Q: What surface does the binder cover on this target, a ribosomal subunit interface protein (possibly one domain of it) from unclassified Candidatus Peregrinibacteria?

The target sequence is MNINFHAKNITLNPEHEEYIRHKLEHLTRLSAHLQDDSVQCDVHIEKGHDKSHGSHVEMKVSISVPNNLLYAEVFDSLQVTEAIDLLVDKLKHQIEKYKTKQ

The starting binder, an 88-residue minibinder, is DDDEDDDDDDNDRAFRRFVRRLYRRLARYADEDDDEEDLEILAKADLLEIREYAAERGISREMAEEAERIFREVYKALKKLKKKKKKQ

In silico complex, binder last:
Amino acid sequence: MNINFHAKNITLNPEHEEYIRHKLEHLTRLSAHLQDDSVQCDVHIEKGHDKSHGSHVEMKVSISVPNNLLYAEVFDSLQVTEAIDLLVDKLKHQIEKYKTKQ
Amino acid sequence: DDDEDDDDDDNDRAFRRFVRRLYRRLARYADEDDDEEDLEILAKADLLEIREYAAERGISREMAEEAERIFREVYKALKKLKKKKKKQ
Repeated sequence: MNINFHAKNITLNPEHEEYIRHKLEHLTRLSAHLQDDSVQCDVHIEKGHDKSHGSHVEMKVSISVPNNLLYAEVFDSLQVTEAIDLLVDKLKHQIEKYKTKQ
Repeated sequence: DDDEDDDDDDNDRAFRRFVRRLYRRLARYADEDDDEEDLEILAKADLLEIREYAAERGISREMAEEAERIFREVYKALKKLKKKKKKQ
């Protein structure tokens, strides 16, 4: 699975990138179809411009699989680690749904 | 009610609540997730987030260093507990 990062208004530190990669790689263990080279995973991370919250993060993950697109988003997280944790939970549900359609 | 919080519910209290929330999440991961590598990777990311929060909110250096040290102690304790649970 190829993971592409797209960050806007935030510096993606190595610790955060490693965490995100680790969570997504762990997620691929639920289905071997996610481990294939042709699978594209796009991670979009944006920090809100308004300084009123300072720690609000928007994150979107899309995974292109055969015959489907798995997609999850979080708009208002306090932290990068929280955002990816929530997204992984949402993606797990979609992976289960994808598997039952196959 | 009581909450009069004699305590300041200012920066320092908010910071302690934030750090407590992080190590509660770490504890939940240690209990639920079967992979020890997840715990270490999360702990590194959490330490970064403690430092970033402290810098952003003007938390004193002493308080931030203490929180990081406590967080590392919590991580070590949770790692031992996770090892015990794997022995079933």

A: It covers two neighbouring helical stretches of the target, one running from E15 to H22 and the other from V80 to D85, along with the loop residues N13 and Q79. The binder's first helix brings F18, R21 and R25 to the patch spanning Q79 to D85. Its second helix lies along N13 to H22, with E49 bridging the two patches. All structures and outcomes here are computed predictions, with no experimental test behind them.

Q: What does E56S do, in the binder's second helix?

A: The design ranks about level with the start, which remains the incumbent. E56 has no consistent target contact here, and the serine version cannot be placed reliably, so its structure explains little.

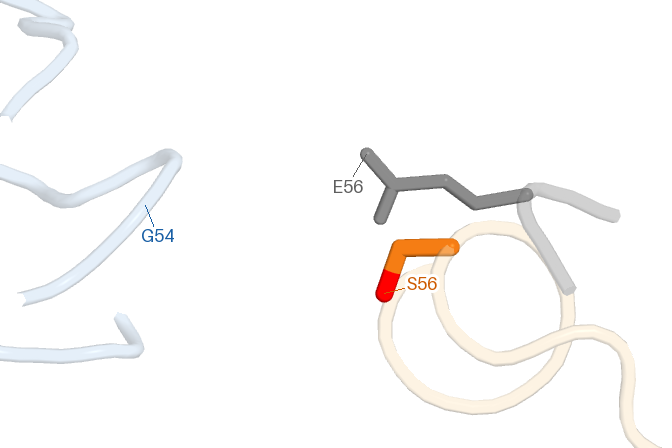
The binder's E56S is shown near target G54, with the old side chain gray, the new one orange and target residues blue. Each close-up shows one of several predicted models, with close polar atoms joined by dashes; a bond that most other predictions lack is treated as absent in the text.

Q: And its neighbour, R57L?

A: The modelled interaction is essentially unchanged, and the mutation is dropped. Arginine only grazes target H53, and leucine finds no lasting partner. Binder L48 also loses its packing against target E15, at no evident cost.

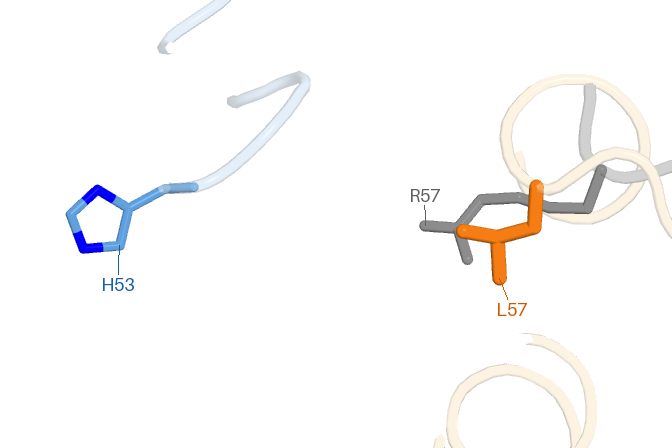
R57L is shown with target H53.

Q: What about D46I, in the same helix?

A: This is a far better predicted binder and becomes the incumbent. The contacts do not explain it: aspartate merely brushes target T81, and isoleucine holds no steady contact. Perhaps removing a negative charge helps near a patch containing the target's E82 and D85, or isoleucine suits the binder's helix better.

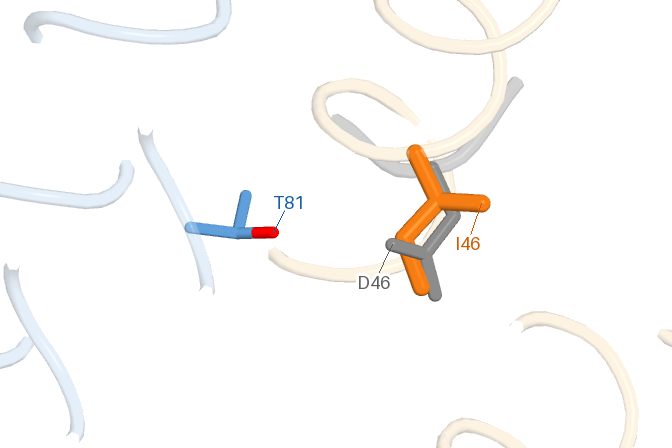
D46I is shown with target T81.

Q: With I46 in place, how does E56D fare?

A: It ranks about the same, so E56 stays. In this incumbent the glutamate forms a salt bridge with target K47 and a hydrogen bond with S55. The shorter aspartate keeps neither, which suggests that these links contribute little.

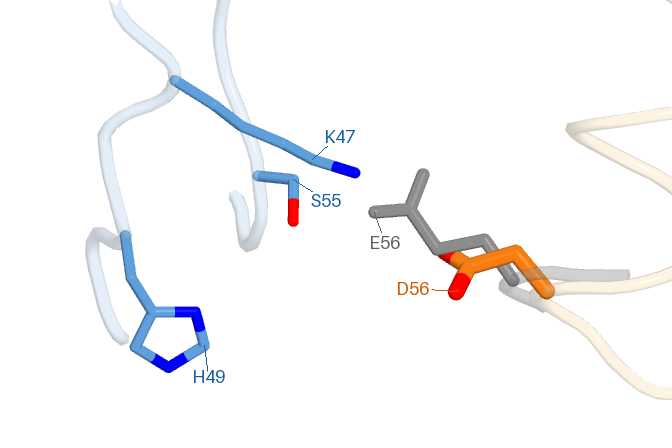
E56D is shown with target K47, H49 and S55.

Q: What happens with L22N, in the first helix?

A: The modelled interaction gets stronger, and N22 is carried forward. Leucine has no regular partner on the target, whereas asparagine hydrogen-bonds to Q79. Binder E49 gains a hydrogen bond to Q79 too. An amide can both donate and accept hydrogen bonds, so it plausibly helps organize a polar network around that glutamine.

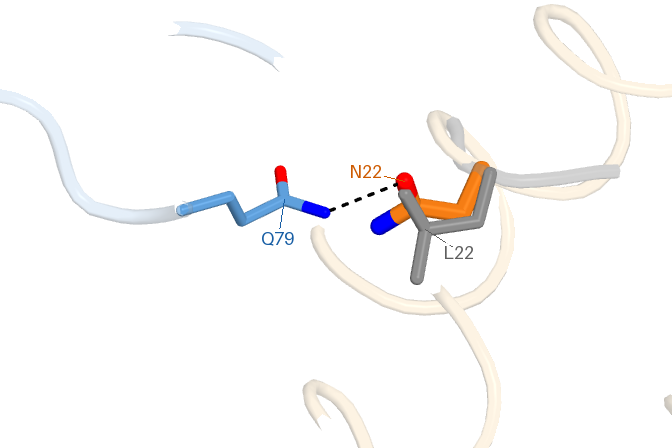
L22N is shown with target Q79.

Q: How about R21H/R25T/L48Y?

A: The design ranks lower and is set aside. R21 hydrogen-bonds to target Q79 and pairs with E82, while histidine only skims them. R25 bonds to T81 and forms a salt bridge with D85, both lost with threonine. Tyrosine rests against target N13 and H16 as leucine does, and binder K44 loses its salt bridge to E18. Removing long, positive side chains from an acidic patch is the likely cost, though no mutation is isolated.

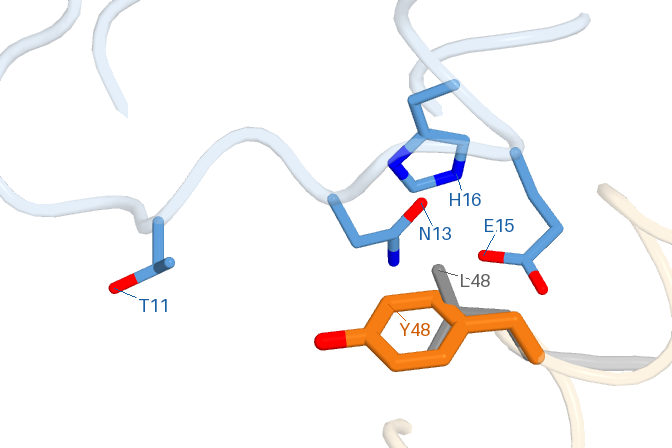
L48Y is shown with target T11, N13, E15 and H16.

Q: And R25N/D38Y/E52F?

A: That makes a much poorer predicted binder, and the incumbent stands. Asparagine loses the arginine's hold on target T81, E82 and D85. Tyrosine lies against target H22 and K23 but lacks the aspartate's hydrogen bond to H22, while position 52 makes only glancing contact either way. The K44 bridge to target E18 and L48's packing against H16 also go. Position 25 is again shortened, but the blame could be shared.

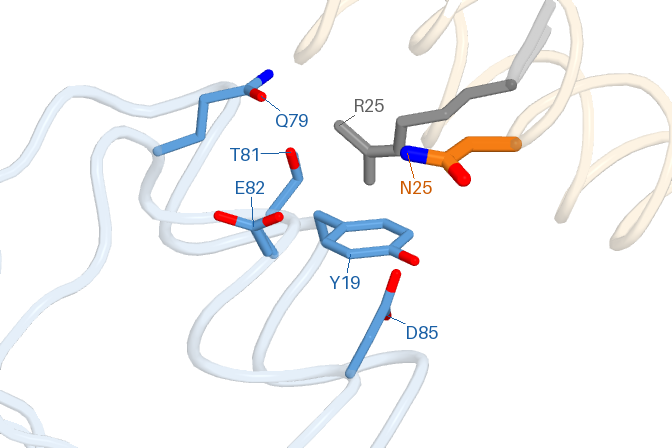
R25N is shown with target Y19, Q79, T81, E82 and D85.

Q: What does E49F do alone?

A: The modelled interaction gets much weaker, so E49 is kept. The glutamate hydrogen-bonds to target H16, Q79 and T81, and to the backbone of V80 and T81. Phenylalanine can make none of these bonds, which probably explains why the binder no longer has a dependable placement.

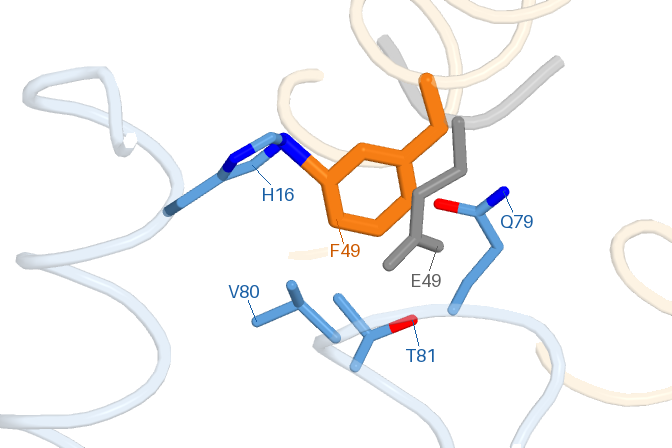
E49F is shown with target H16, Q79, V80 and T81.

Q: What comes of R16I/Y29K/E49D?

A: It ranks higher, and all three mutations enter the incumbent. Aspartate keeps the glutamate's hydrogen bonds while giving up its packing against target H16, and the backbone of binder A45 now bonds to that histidine. Position 16 of the binder has no consistent contact before or after, and K29 loses the tyrosine's faint contact with target Y19, H22 and K23. Binder L42 leaves T81, and K44 loses its bridge to E18. A shorter acid may let the helix settle better, but the credit cannot be assigned to one mutation.

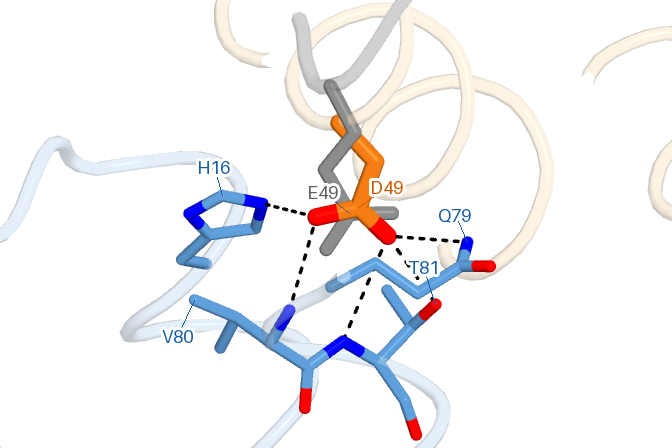
E49D is shown with target H16, Q79, V80 and T81.

Q: How does D33Y/L42P/Y53V compare?

A: Its rank hardly moves, and it is not adopted. Y33, in a binder loop, newly brushes target Y19 and H22. Proline sits against Y19 as leucine does, and position 53 stays in slight contact with L78. Binder K29 gains links to target Y19 and D85, and I46 meets T81, but the hydrogen bonds from R21 to Q79 and from D38 to H22 disappear. Gains and losses may cancel.

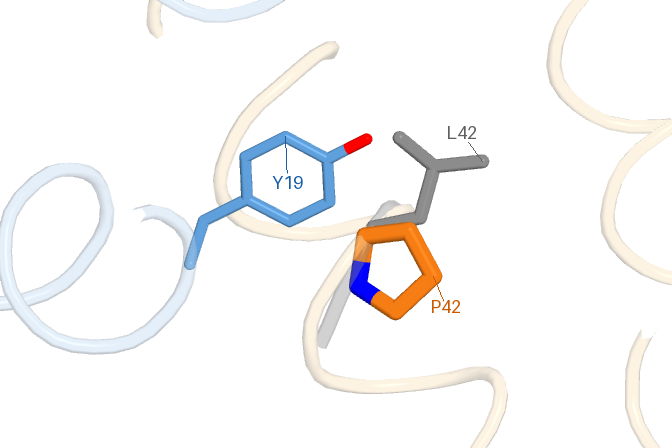
L42P is shown with target Y19.

Q: What about K44R, in the second helix?

A: The predicted binder is neither better nor poorer, so K44 remains. Lysine only grazes target E15, while arginine forms a salt bridge with E18. A charge pair exposed to water often adds little, which may be the case here.

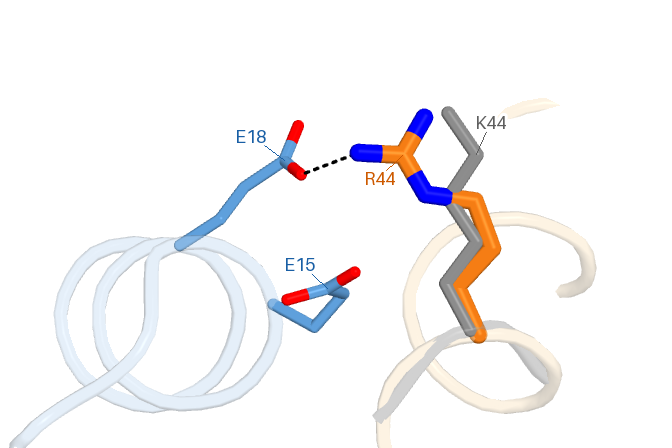
K44R is shown with target E15 and E18.

Q: And L42F/A45E/R57K?

A: The design ranks far lower and is discarded. In the incumbent, L42 and A45 sit against target Y19, A45's backbone bonds to H16, and R57 bonds to the backbone of S55. The mutant's position is too uncertain to read new contacts from. One suspect is A45E, which puts a larger, charged group where the helix lies close to the target.

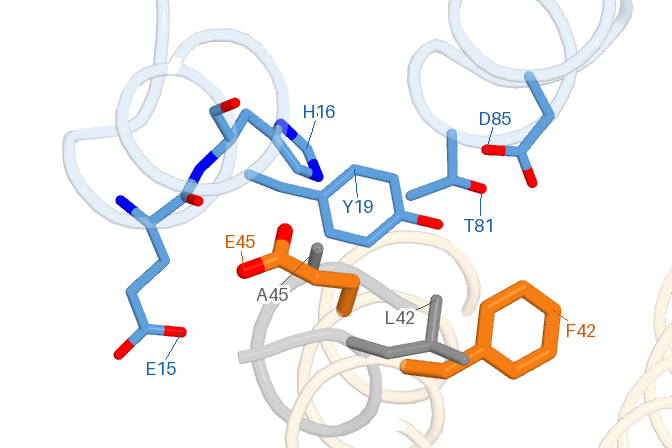
A45E and L42F are shown with target E15, H16, Y19, T81 and D85.

Q: What happens with D49L?

A: The modelled interaction weakens sharply, and D49 stays. Leucine is roughly the size of aspartate but cannot accept hydrogen bonds from target H16, Q79, T81 or the nearby backbone, and no trustworthy binding arrangement emerges. Together with E49F, this points to a need for polar chemistry that size alone cannot meet.

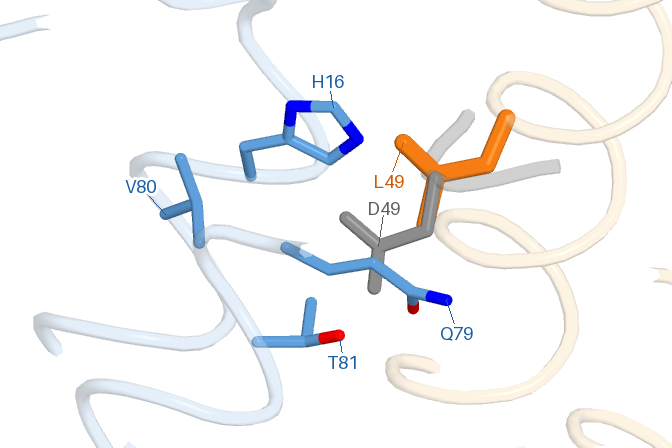
D49L is shown with target H16, Q79, V80 and T81.

Q: How does F18Y/I46V/D49E fare?

A: It is a poorer predicted binder, leaving the incumbent in place. Tyrosine covers target L78 and Q79 as phenylalanine does, and valine only skims Q79 and T81. Glutamate keeps the hydrogen bonds and leans on H16 again, while binder L42 returns to T81 and A45 loses its backbone bond to H16. This mirrors the earlier change and fits a preference for aspartate, without separating it from the other mutations.

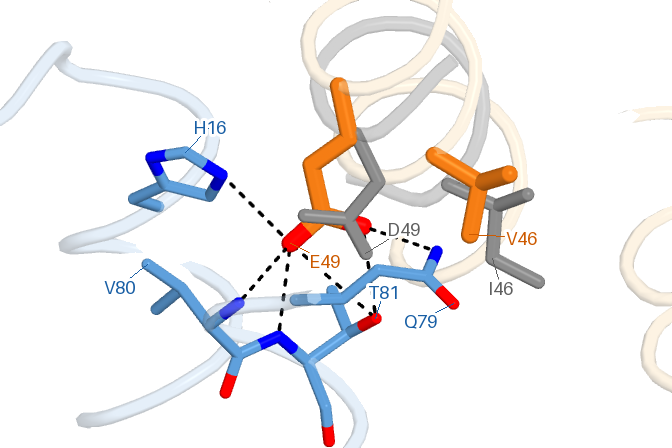
D49E and I46V are shown with target H16, Q79, V80 and T81.

Q: What does A45I do?

A: It ranks much lower, so alanine is retained. Isoleucine touches target E15, H16 and T81 as well as Y19, and binder L42 gains contact with T81, but the backbone bond to H16 is gone. Binder R21 also loses its bond to Q79, I41 its packing against H22, and L48 its packing against N13. The branched side chain seems to act as a wedge, disturbing the fit around it.

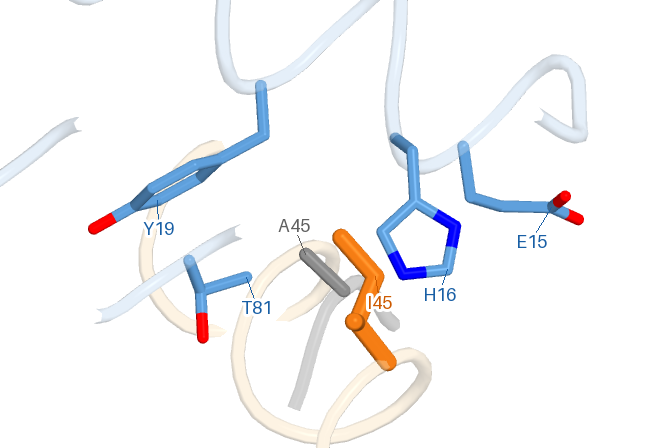
A45I is shown with target E15, H16, Y19 and T81.

Q: And E52V, further along that helix?

A: The modelled interaction holds steady, and E52 is kept. Valine replaces a salt bridge to target K47 with a glancing touch. As with E56D, pairing with that lysine appears dispensable.

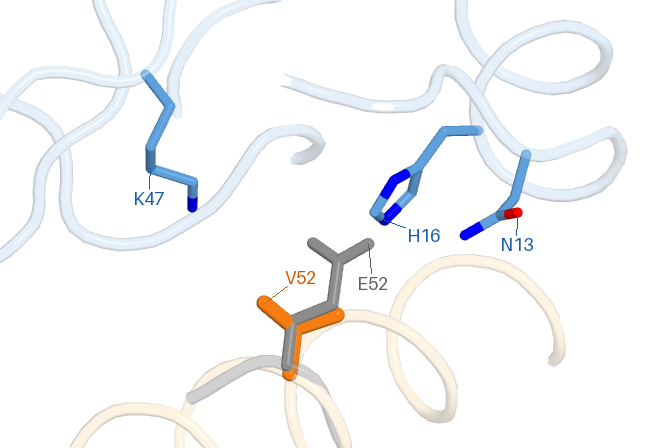
E52V is shown with target N13, H16 and K47.

Q: What about E73K, in the third helix?

A: There is no real change in rank, and the incumbent stays. Neither residue engages the target, so the charge reversal presumably goes unfelt.

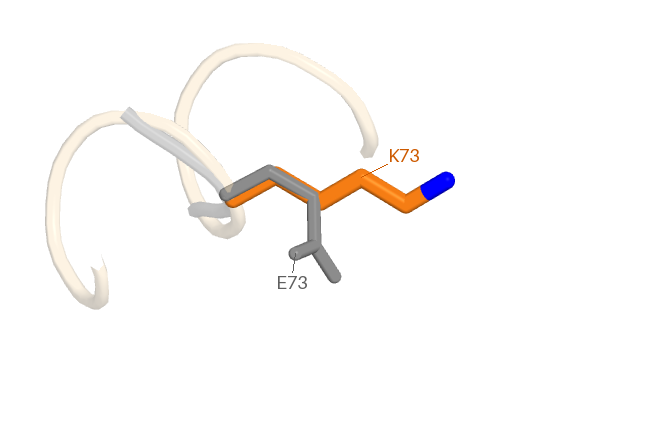
E73K is shown with no target residue close enough to draw.

Q: What comes of R25Y/L42F/L48M?

A: It is about as good a predicted binder, and is not taken up. Tyrosine loses the arginine's contact with target T81 but still rests against E82 and hydrogen-bonds to D85. Binder K29 gains a salt bridge to D85 and I46 meets T81, possibly compensating. Phenylalanine keeps the contact with Y19, and methionine those with N13, E15 and H16. Since L42F is tolerated here, A45E looks the likelier cause of the earlier large drop.

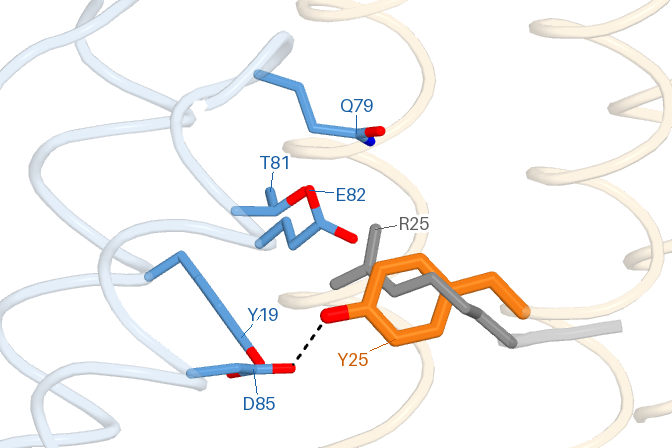
R25Y is shown with target Y19, Q79, T81, E82 and D85.

Q: And E52Q/Y53F/R57Y?

A: The modelled interaction gets weaker, so none is kept. Glutamine gives up the bridge to target K47 and only brushes N13 and H16. Phenylalanine loses a faint contact with L78, and Y57 skims H53 and S55 without the arginine's bond to the S55 backbone. Single mutations at 52 and 57 are neutral in other designs, so small losses may be adding up, but the cause is unclear.

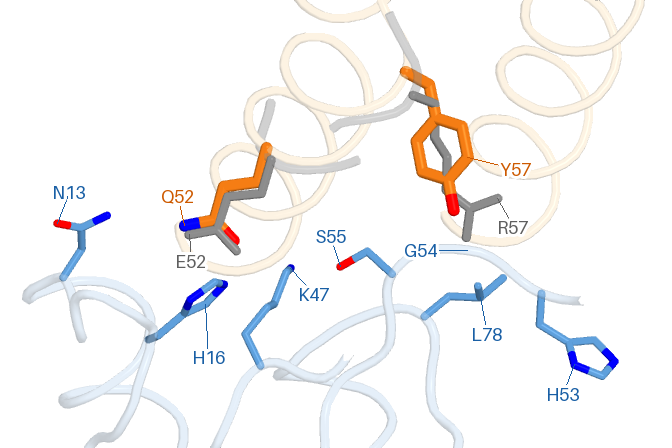
R57Y and E52Q are shown with target N13, H16, K47, H53, G54, S55 and L78.

Q: Which design is best overall?

A: It is the one carrying R16I/L22N/Y29K/D46I/E49D, which ranks far higher than the start and has a confidently predicted interface.

Its sequence is DDDEDDDDDDNDRAFIRFVRRNYRRLARKADEDDDEEDLEILAKAILLDIREYAAERGISREMAEEAERIFREVYKALKKLKKKKKKQ

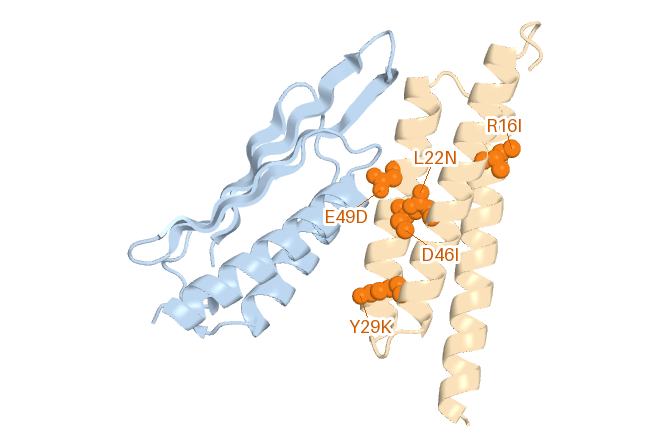
The final complex has the target in pale blue, the binder in pale orange and the side chains that differ from the start as orange spheres.

Q: So what does this target want from a binder?

A: The predictions favor an acid at binder position 49, perhaps preferably aspartate, to bond with target H16, Q79, T81 and the backbone of V80 and T81. They favor a small alanine at 45 against H16 and Y19, asparagine at 22 beside Q79, and isoleucine over aspartate at 46, though its benefit is unexplained.

Facing target E82 and D85, the best design keeps arginines at 21 and 25. Tyrosine can stand in at 25 in one combination, whereas designs with short residues there rank lower. F18, I41, L42 and L48 supply nonpolar packing, with some freedom at 42 and 48, and D38 bonds to target H22. Individual salt bridges to target E18 or K47 seem to matter little.

Above all, the predictions argue against a hydrophobic side chain at 49 or added bulk at 45.